# An antibody against a four-helix copper-binding protein

The starting design is an antibody Fv lying across the helices of its target, a four-helix bundle copper-binding protein from Bacteroidota.

Target: MKNEATEKAILACLSCMRACNWCASECIRMANADHVGCVEKCLDCAAICTMCAEFLSRDSSFGKPVMVLCAEICTACAEECEKHAHHHEHCRICAEACRACAEACRA

Starting design: VH: QVQLQESGAELVRPGASVKLSCKASGYTFTDYITNWVKQRPGQGLEWIGNIGLSDGETNYNQKFKDKATLTVDKSSNTAYIQLSSPTSEDSAVYYCTRRKGPREYWGQGTTLTVSA VL: DIQLTQSPALMSASPGEKVTMTCSASSSVVFMYWYQQKPRSSPKPWIYLTLLLNSGVPARFSGSGSGTSYSLTISSMEAEDAATYYCQQRENPPQTFGGGTKLELK

This is the structural model for those sequences.
Amino acid sequence: MKNEATEKAILACLSCMRACNWCASECIRMANADHVGCVEKCLDCAAICTMCAEFLSRDSSFGKPVMVLCAEICTACAEECEKHAHHHEHCRICAEACRACAEACRA
Amino acid sequence: QVQLQESGAELVRPGASVKLSCKASGYTFTDYITNWVKQRPGQGLEWIGNIGLSDGETNYNQKFKDKATLTVDKSSNTAYIQLSSPTSEDSAVYYCTRRKGPREYWGQGTTLTVSA
Amino acid sequence: DIQLTQSPALMSASPGEKVTMTCSASSSVVFMYWYQQKPRSSPKPWIYLTLLLNSGVPARFSGSGSGTSYSLTISSMEAEDAATYYCQQRENPPQTFGGGTKLELK
Repeated sequence: MKNEATEKAILACLSCMRACNWCASECIRMANADHVGCVEKCLDCAAICTMCAEFLSRDSSFGKPVMVLCAEICTACAEECEKHAHHHEHCRICAEACRACAEACRA
Repeated sequence: QVQLQESGAELVRPGASVKLSCKASGYTFTDYITNWVKQRPGQGLEWIGNIGLSDGETNYNQKFKDKATLTVDKSSNTAYIQLSSPTSEDSAVYYCTRRKGPREYWGQGTTLTVSA
Repeated sequence: DIQLTQSPALMSASPGEKVTMTCSASSSVVFMYWYQQKPRSSPKPWIYLTLLLNSGVPARFSGSGSGTSYSLTISSMEAEDAATYYCQQRENPPQTFGGGTKLELK
């Protein structure tokens, strides 16, 4: 059985992967050049969160280095999404998920 | 620790405009969205709207757009809700909430009673 | 507006029983949020992003679901879990709450 911290990190990564793919999709549909940075960060974040969840699920010896990178990418994504959070719920929710994931990966 | 301090209970007569406040403390000042939520006994929770602290921009639940006016005072880190022409339907507890990342904070609630 | 229908409106459970309550959305949402409220207290954030427990929430709580159907589960009821639980969606303004499920200790 995985410890609670590892299970929390896996769940946070999965939630963040969903939120970032959703946010990227919404930003693309808006077709607003101001959101290109958000799309780029969200796609990177979704990819690293997917990898992080996989490695942690297998107790990979590379789980810890991947968590460090995941936290960095999630933080950058949250900062970008927060620029738009006042007007766009998908950005606000995505930033929330990214912050939760970064926190869980640093624990 | 972040705390949201709401103004005290109010008893008002119908038609007497009322303004409730929500002051945040215990955090570094950043741009926040303050949400307002109404709860009447037995009727659950209703989102009234929100307001951005830095830009003063509002989003209203259409149900409340002619009832509630949301404002902020940046210097005191305080958000306000003003209720126009209150009726007995406006008697409720009013909460303010703010979120930062995964953390969500709620005020203690302000009870508003509109007398007959 | 997205309507959230919680069921049951009222339920009771003995200590140790598994508790499950549901929240149905009138149209699909990506994430659901849950609050616990006890009398004379403000709602407490309980579960966010469908699955994640807020700080201080016991591990016996879990959230699940997608689309239009979401659930909150308590694996083993404890006396302190007696409260009213509300679901919320935030992604489609106006933000809306369910009508609540009151959970009583049997």

Binder residues carry H: or L: for heavy or light chain, and target residues have no prefix. Numbering is sequential along each chain.

The light chain covers a stretch from Leu11 to Trp22 and reaches across to Ile93 and Glu96. The heavy chain meets His86 and His87 at one end of the site and Ala100 and Glu103 at the other.

Nothing here has been assayed: every structure and effect on binding comes from a model. Each trial is compared with the incumbent, the best design so far.

## The light chain across the helices

Problem: Is H:Asp31 to Asn with L:Tyr33 to Phe worth synthesizing for tighter binding?

Solution: No, it is predicted to bind worse. H:Asp31 hydrogen-bonds to His86, while Asn makes no lasting contact. L:Tyr33 hydrogen-bonds to Glu96, while Phe, lacking the hydroxyl, only grazes it. Either loss could be responsible.

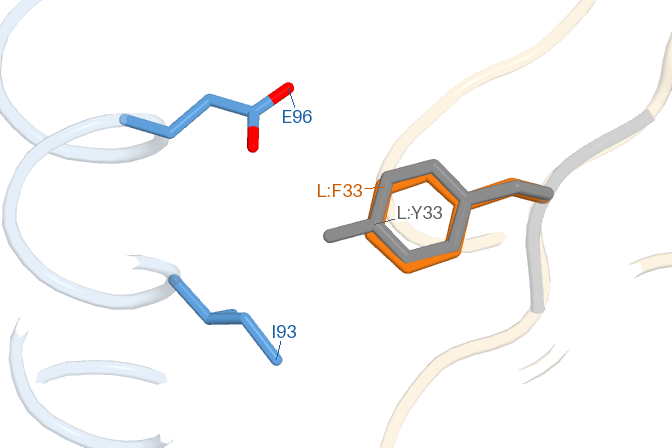
L:Tyr33 to Phe near Ile93 and Glu96, with the old side chain gray, the new one orange and target residues blue. The close-ups each come from a single predicted structure, whose polar contacts are dashed; the discussion ignores those that don't recur across predictions.

Problem: Before I order L:Phe31 to Tyr, does it hurt binding?

Solution: Yes, predicted binding suffers badly. In the first light-chain loop, Phe nestles against Arg18, Ala19, Trp22 and Ile93. With Tyr, the model cannot place the antibody reliably, suggesting that this largely nonpolar spot accommodates a hydroxyl poorly.

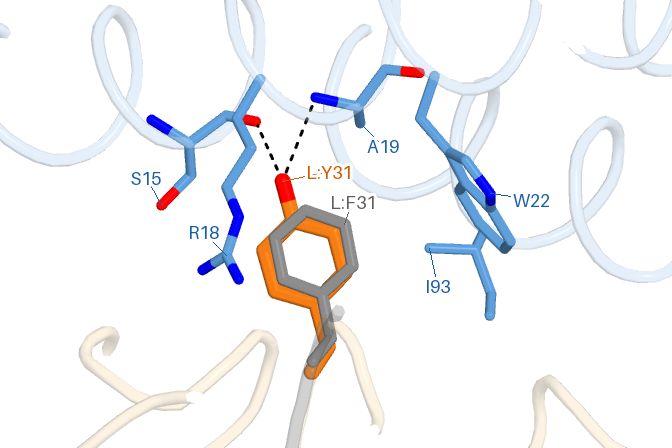
L:Phe31 to Tyr among Arg18, Ala19, Trp22 and Ile93.

Problem: What is the expected outcome of L:Leu49 to Glu?

Solution: Probably much weaker binding. Leu, in the second light-chain loop, rests on Glu96 and Ala97, and the variant has no dependable pose. Putting a carboxylate beside Glu96 plausibly trades packing for repulsion.

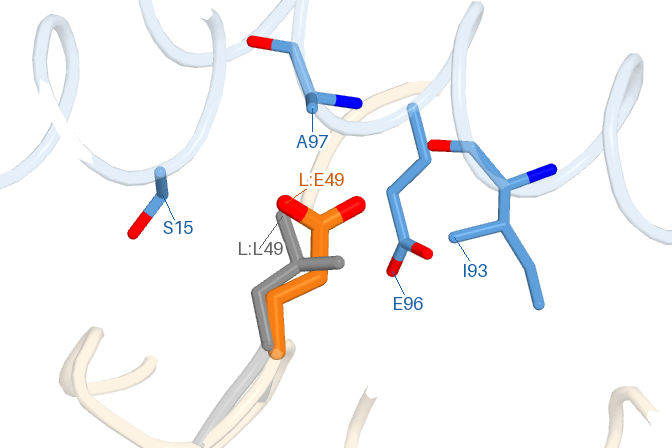
L:Leu49 to Glu near Glu96 and Ala97, with the variant laid onto the earlier design's pose.

Problem: Is L:Tyr33 to Phe with L:Leu52 to Lys worth making?

Solution: No, it is expected to bind far worse. The pair removes the hydroxyl that bonds to Glu96 and puts a charge where Leu covers Leu11 and Ala12. The pose becomes uncertain, and the blame cannot be divided.

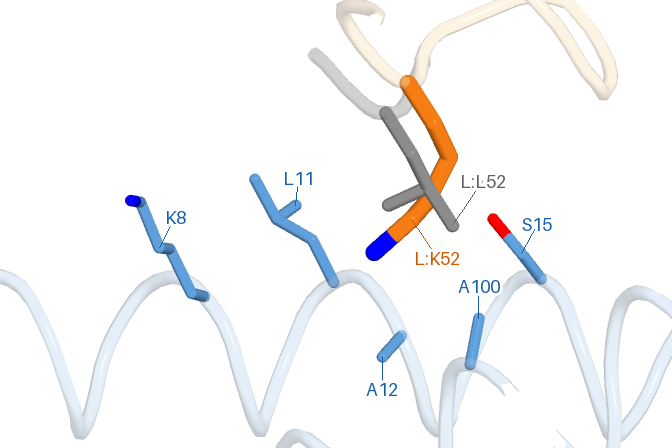
L:Leu52 to Lys near Lys8, Leu11 and Ala12.

Problem: Would L:Leu51 to His with L:Leu52 to Phe hurt binding?

Solution: Yes, severely, by prediction. Both leucines lean on Leu11, and L:Leu52 also on Ala12. Two rigid rings may fit poorly here together, but without a trustworthy pose that remains a guess.

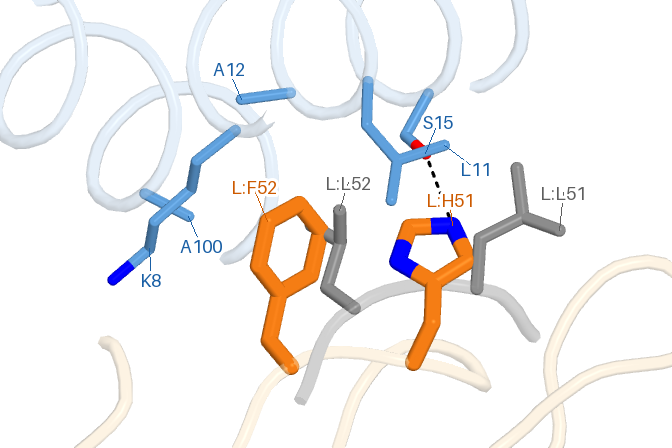
L:Leu51 to His and L:Leu52 to Phe near Leu11, Ala12 and Ser15.

Problem: What should we expect from H:Arg103 to Lys with L:Leu52 to His?

Solution: Probably unchanged binding. Lys lets go of the salt bridge Arg makes with Glu103. His keeps Leu's contacts with Leu11 and Ala12 and adds a hydrogen bond to Ser15, so a ring can fit here. Gains and losses may cancel, and the starting design remains the incumbent.

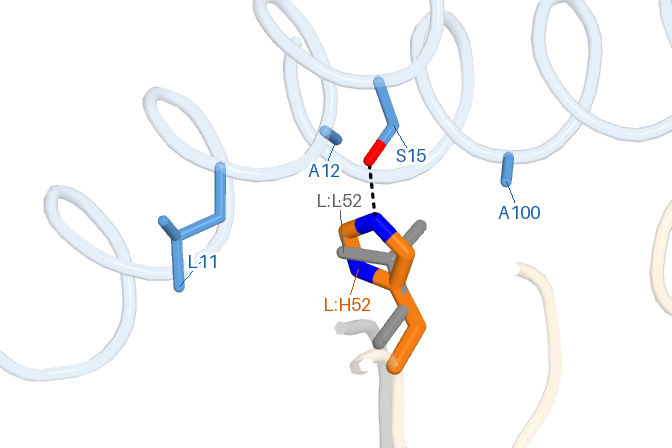
L:Leu52 to His near Leu11, Ala12 and Ser15.

## Around the rim of the site

Problem: Is H:Glu57 to Asp with L:Val30 to Tyr worth synthesizing?

Solution: Yes, the model favors it, and it becomes the incumbent. Asp holds His87 as Glu does, and Tyr keeps Val's backbone hydrogen bond to Arg18 and its contact with Trp22. Elsewhere, H:Arg99 gains a salt bridge to Glu96. The local contacts do not reveal which replacement helps.

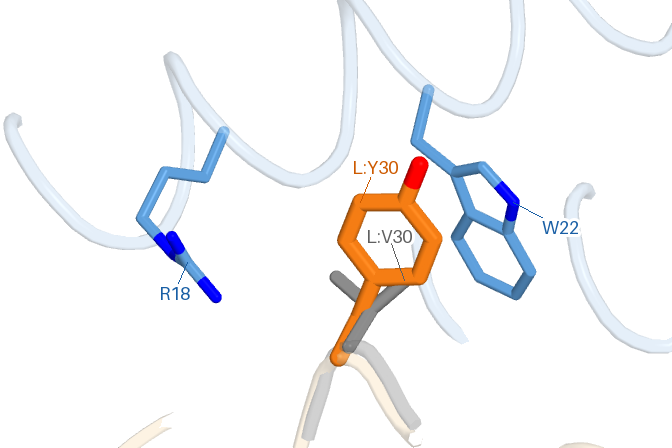
L:Val30 to Tyr beside Arg18 and Trp22.

Problem: Before I order H:Arg103 to Ser with L:Leu49 to Val, is there a cost?

Solution: Yes, a large predicted one. Ser cannot form Arg's salt bridge with Glu103, and Val may be too short to cover Glu96 and Ala97 as Leu does. No reliable pose emerges to distinguish these explanations.

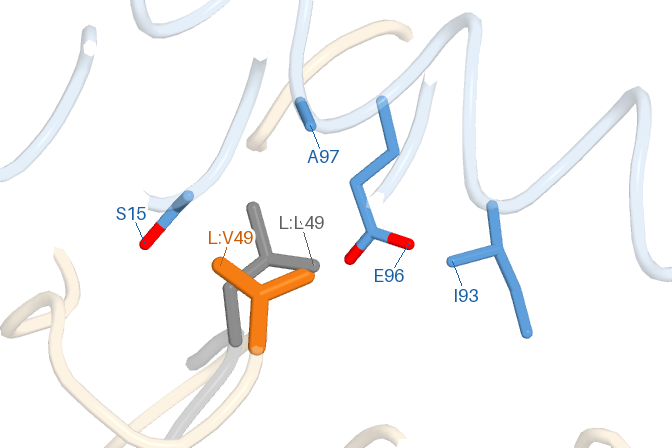
L:Leu49 to Val near Glu96 and Ala97.

Problem: What is the expected outcome of L:Gln95 to Tyr?

Solution: Probably improved binding, making this the new incumbent. Gln, in the third light-chain loop, has no consistent partner, whereas Tyr lies against Glu89 and hydrogen-bonds to it. Its reach and hydroxyl likely explain the gain. Nearby, L:Arg90 exchanges its Glu96 salt bridge for a backbone hydrogen bond with Arg92.

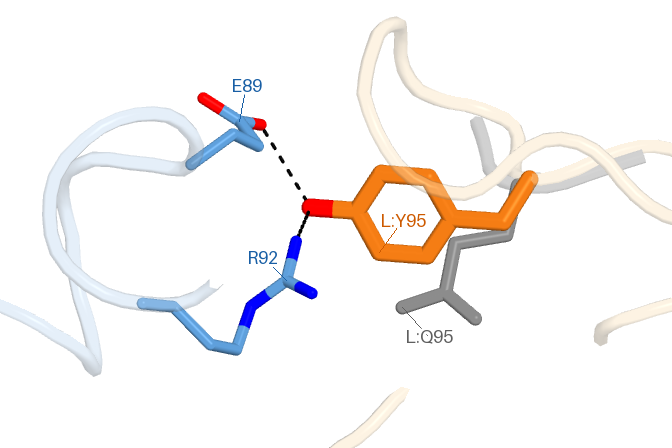
L:Gln95 to Tyr beside Glu89 and Arg92.

## The first and second loops

Problem: Is L:Phe31 to Thr worth making?

Solution: No, the prediction is weaker binding. In the incumbent, Phe sits on Ala19 and Ile93, while the smaller Thr only brushes Ile93. L:Tyr30 gains contacts with Arg18 and Ala19, apparently too little to replace the ring.

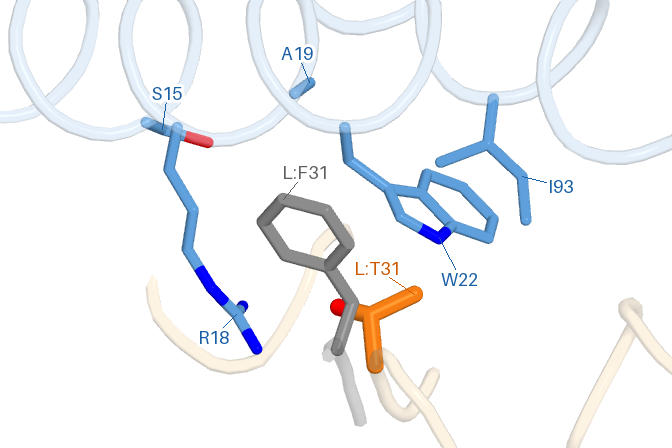
L:Phe31 to Thr near Ala19 and Ile93.

Problem: Does L:Leu49 to Pro with L:Leu52 to Asp hurt binding?

Solution: Yes, predicted binding falls sharply, and the pose is unresolved. Pro may distort the loop over Glu96 and Ala97, while Asp brings charge to nonpolar Leu11 and Ala12. Either could be enough.

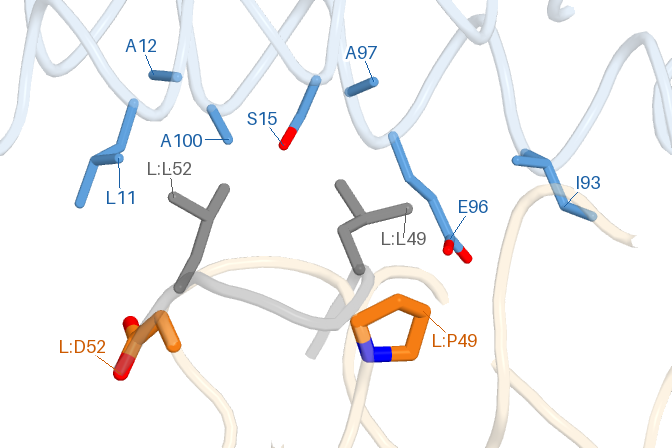
L:Leu49 to Pro and L:Leu52 to Asp near Leu11, Ala12, Glu96 and Ala97.

Problem: What should we expect from H:Gly52 to Asn?

Solution: Probably no real change in binding. Gly, in the second heavy-chain loop, hardly reaches His86, and Asn packs against it. However, H:Asp57 shifts its packing from His87 to His86, so contact may simply be redistributed. The incumbent stays.

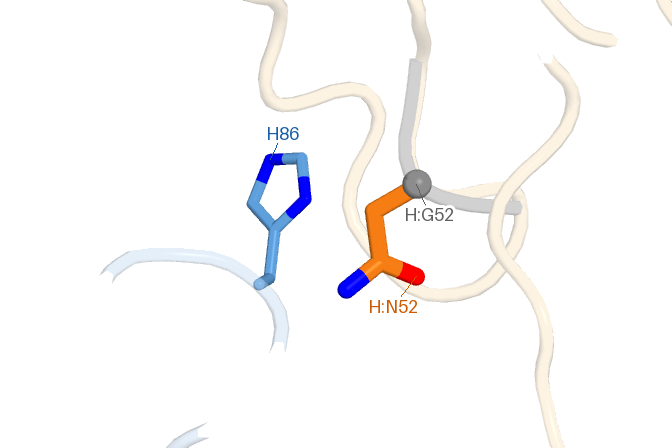
H:Gly52 to Asn beside His86.

Problem: Is L:Phe31 to Ala worth synthesizing?

Solution: No, it is modelled to bind worse. Ala gives up Phe's hold on Ala19 and Ile93, although L:Tyr30 again picks up nearby contacts. Alongside Thr and Tyr, this suggests the site needs bulk without a polar tip.

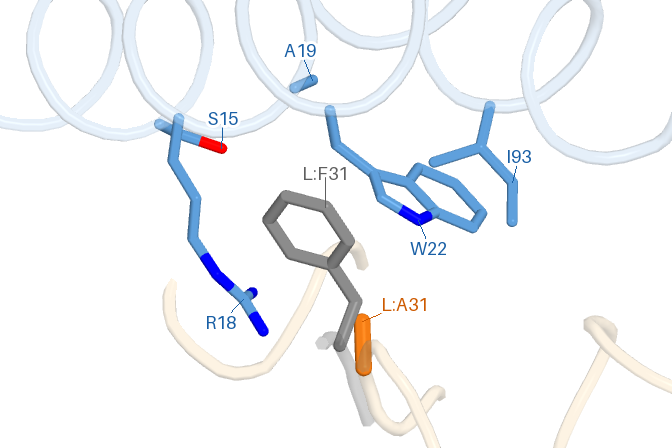
L:Phe31 to Ala near Ala19 and Ile93.

## The third loops

Problem: Before I order L:Arg90 to Ile, does it hurt binding?

Solution: No, it is predicted to be essentially neutral, and the incumbent stays. The backbone hydrogen bond with Arg92 survives the replacement. Arg has no salt bridge to Glu96 in this incumbent, which may explain why its charge is dispensable.

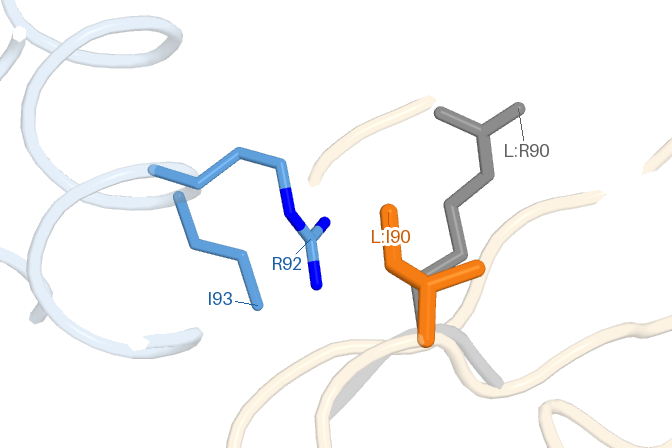
L:Arg90 to Ile near Arg92 and Ile93.

Problem: What is the expected outcome of H:Pro102 to His with L:Leu51 to Val?

Solution: Probably improved binding, and the pair is kept. His retains Pro's contacts with the target's Arg99 and Ala100, extends to Glu96 and Glu103, and hydrogen-bonds to Glu103. Val, like Leu in the incumbent, only skims Leu11 and Ser15. L:Arg90 also regains its Glu96 salt bridge. His looks the likelier contributor, but neither replacement is tested alone.

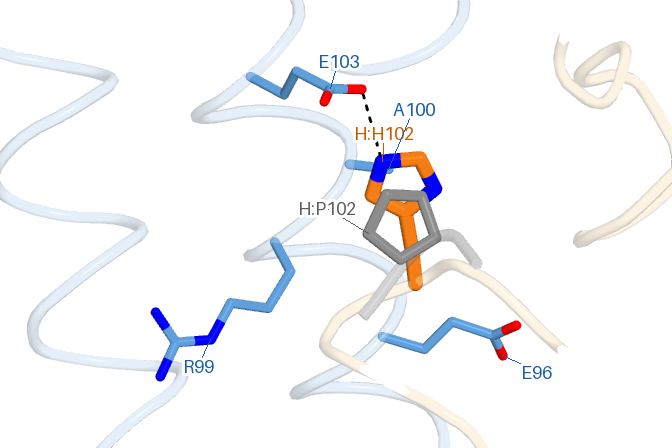
H:Pro102 to His among the target's Glu96, Arg99, Ala100 and Glu103.

## What this target wants

The best design carries H:Glu57 to Asp, H:Pro102 to His, L:Val30 to Tyr, L:Leu51 to Val and L:Gln95 to Tyr. It is predicted to bind far better than the start, with a confidently modelled interface.

Best design: VH: QVQLQESGAELVRPGASVKLSCKASGYTFTDYITNWVKQRPGQGLEWIGNIGLSDGDTNYNQKFKDKATLTVDKSSNTAYIQLSSPTSEDSAVYYCTRRKGHREYWGQGTTLTVSA VL: DIQLTQSPALMSASPGEKVTMTCSASSSVYFMYWYQQKPRSSPKPWIYLTVLLNSGVPARFSGSGSGTSYSLTISSMEAEDAATYYCQQRENPPYTFGGGTKLELK

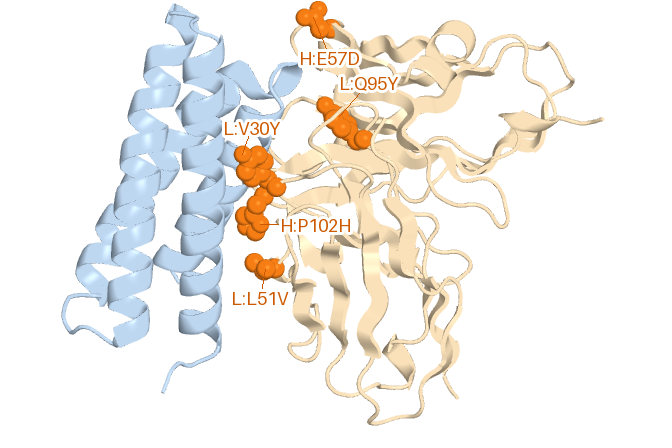
The whole final complex, with the target pale blue, the binder pale orange and side chains that differ from the start as orange spheres.

The predictions favor a nonpolar center: Phe at L:31 against Ala19 and Ile93, and Leu at L:49 against Glu96 and Ala97. At L:52, Leu covers Leu11 and Ala12, though His appears tolerable.

Around that center, they favor hydrogen-bond donors facing the target's glutamates: L:Tyr33 for Glu96, L:Tyr95 for Glu89, and H:His102 with H:Arg103 for Glu103. H:Asp57 holds His87 and L:Tyr30 rests on Trp22. Of the retained replacements, only L:Tyr95 shows a benefit in isolation.

The predictions argue against shrinking L:Phe31, adding a hydroxyl to it, or placing an acid at L:49. Charge at L:52 and losing the L:Tyr33 hydroxyl also look risky, though that evidence comes only from paired replacements.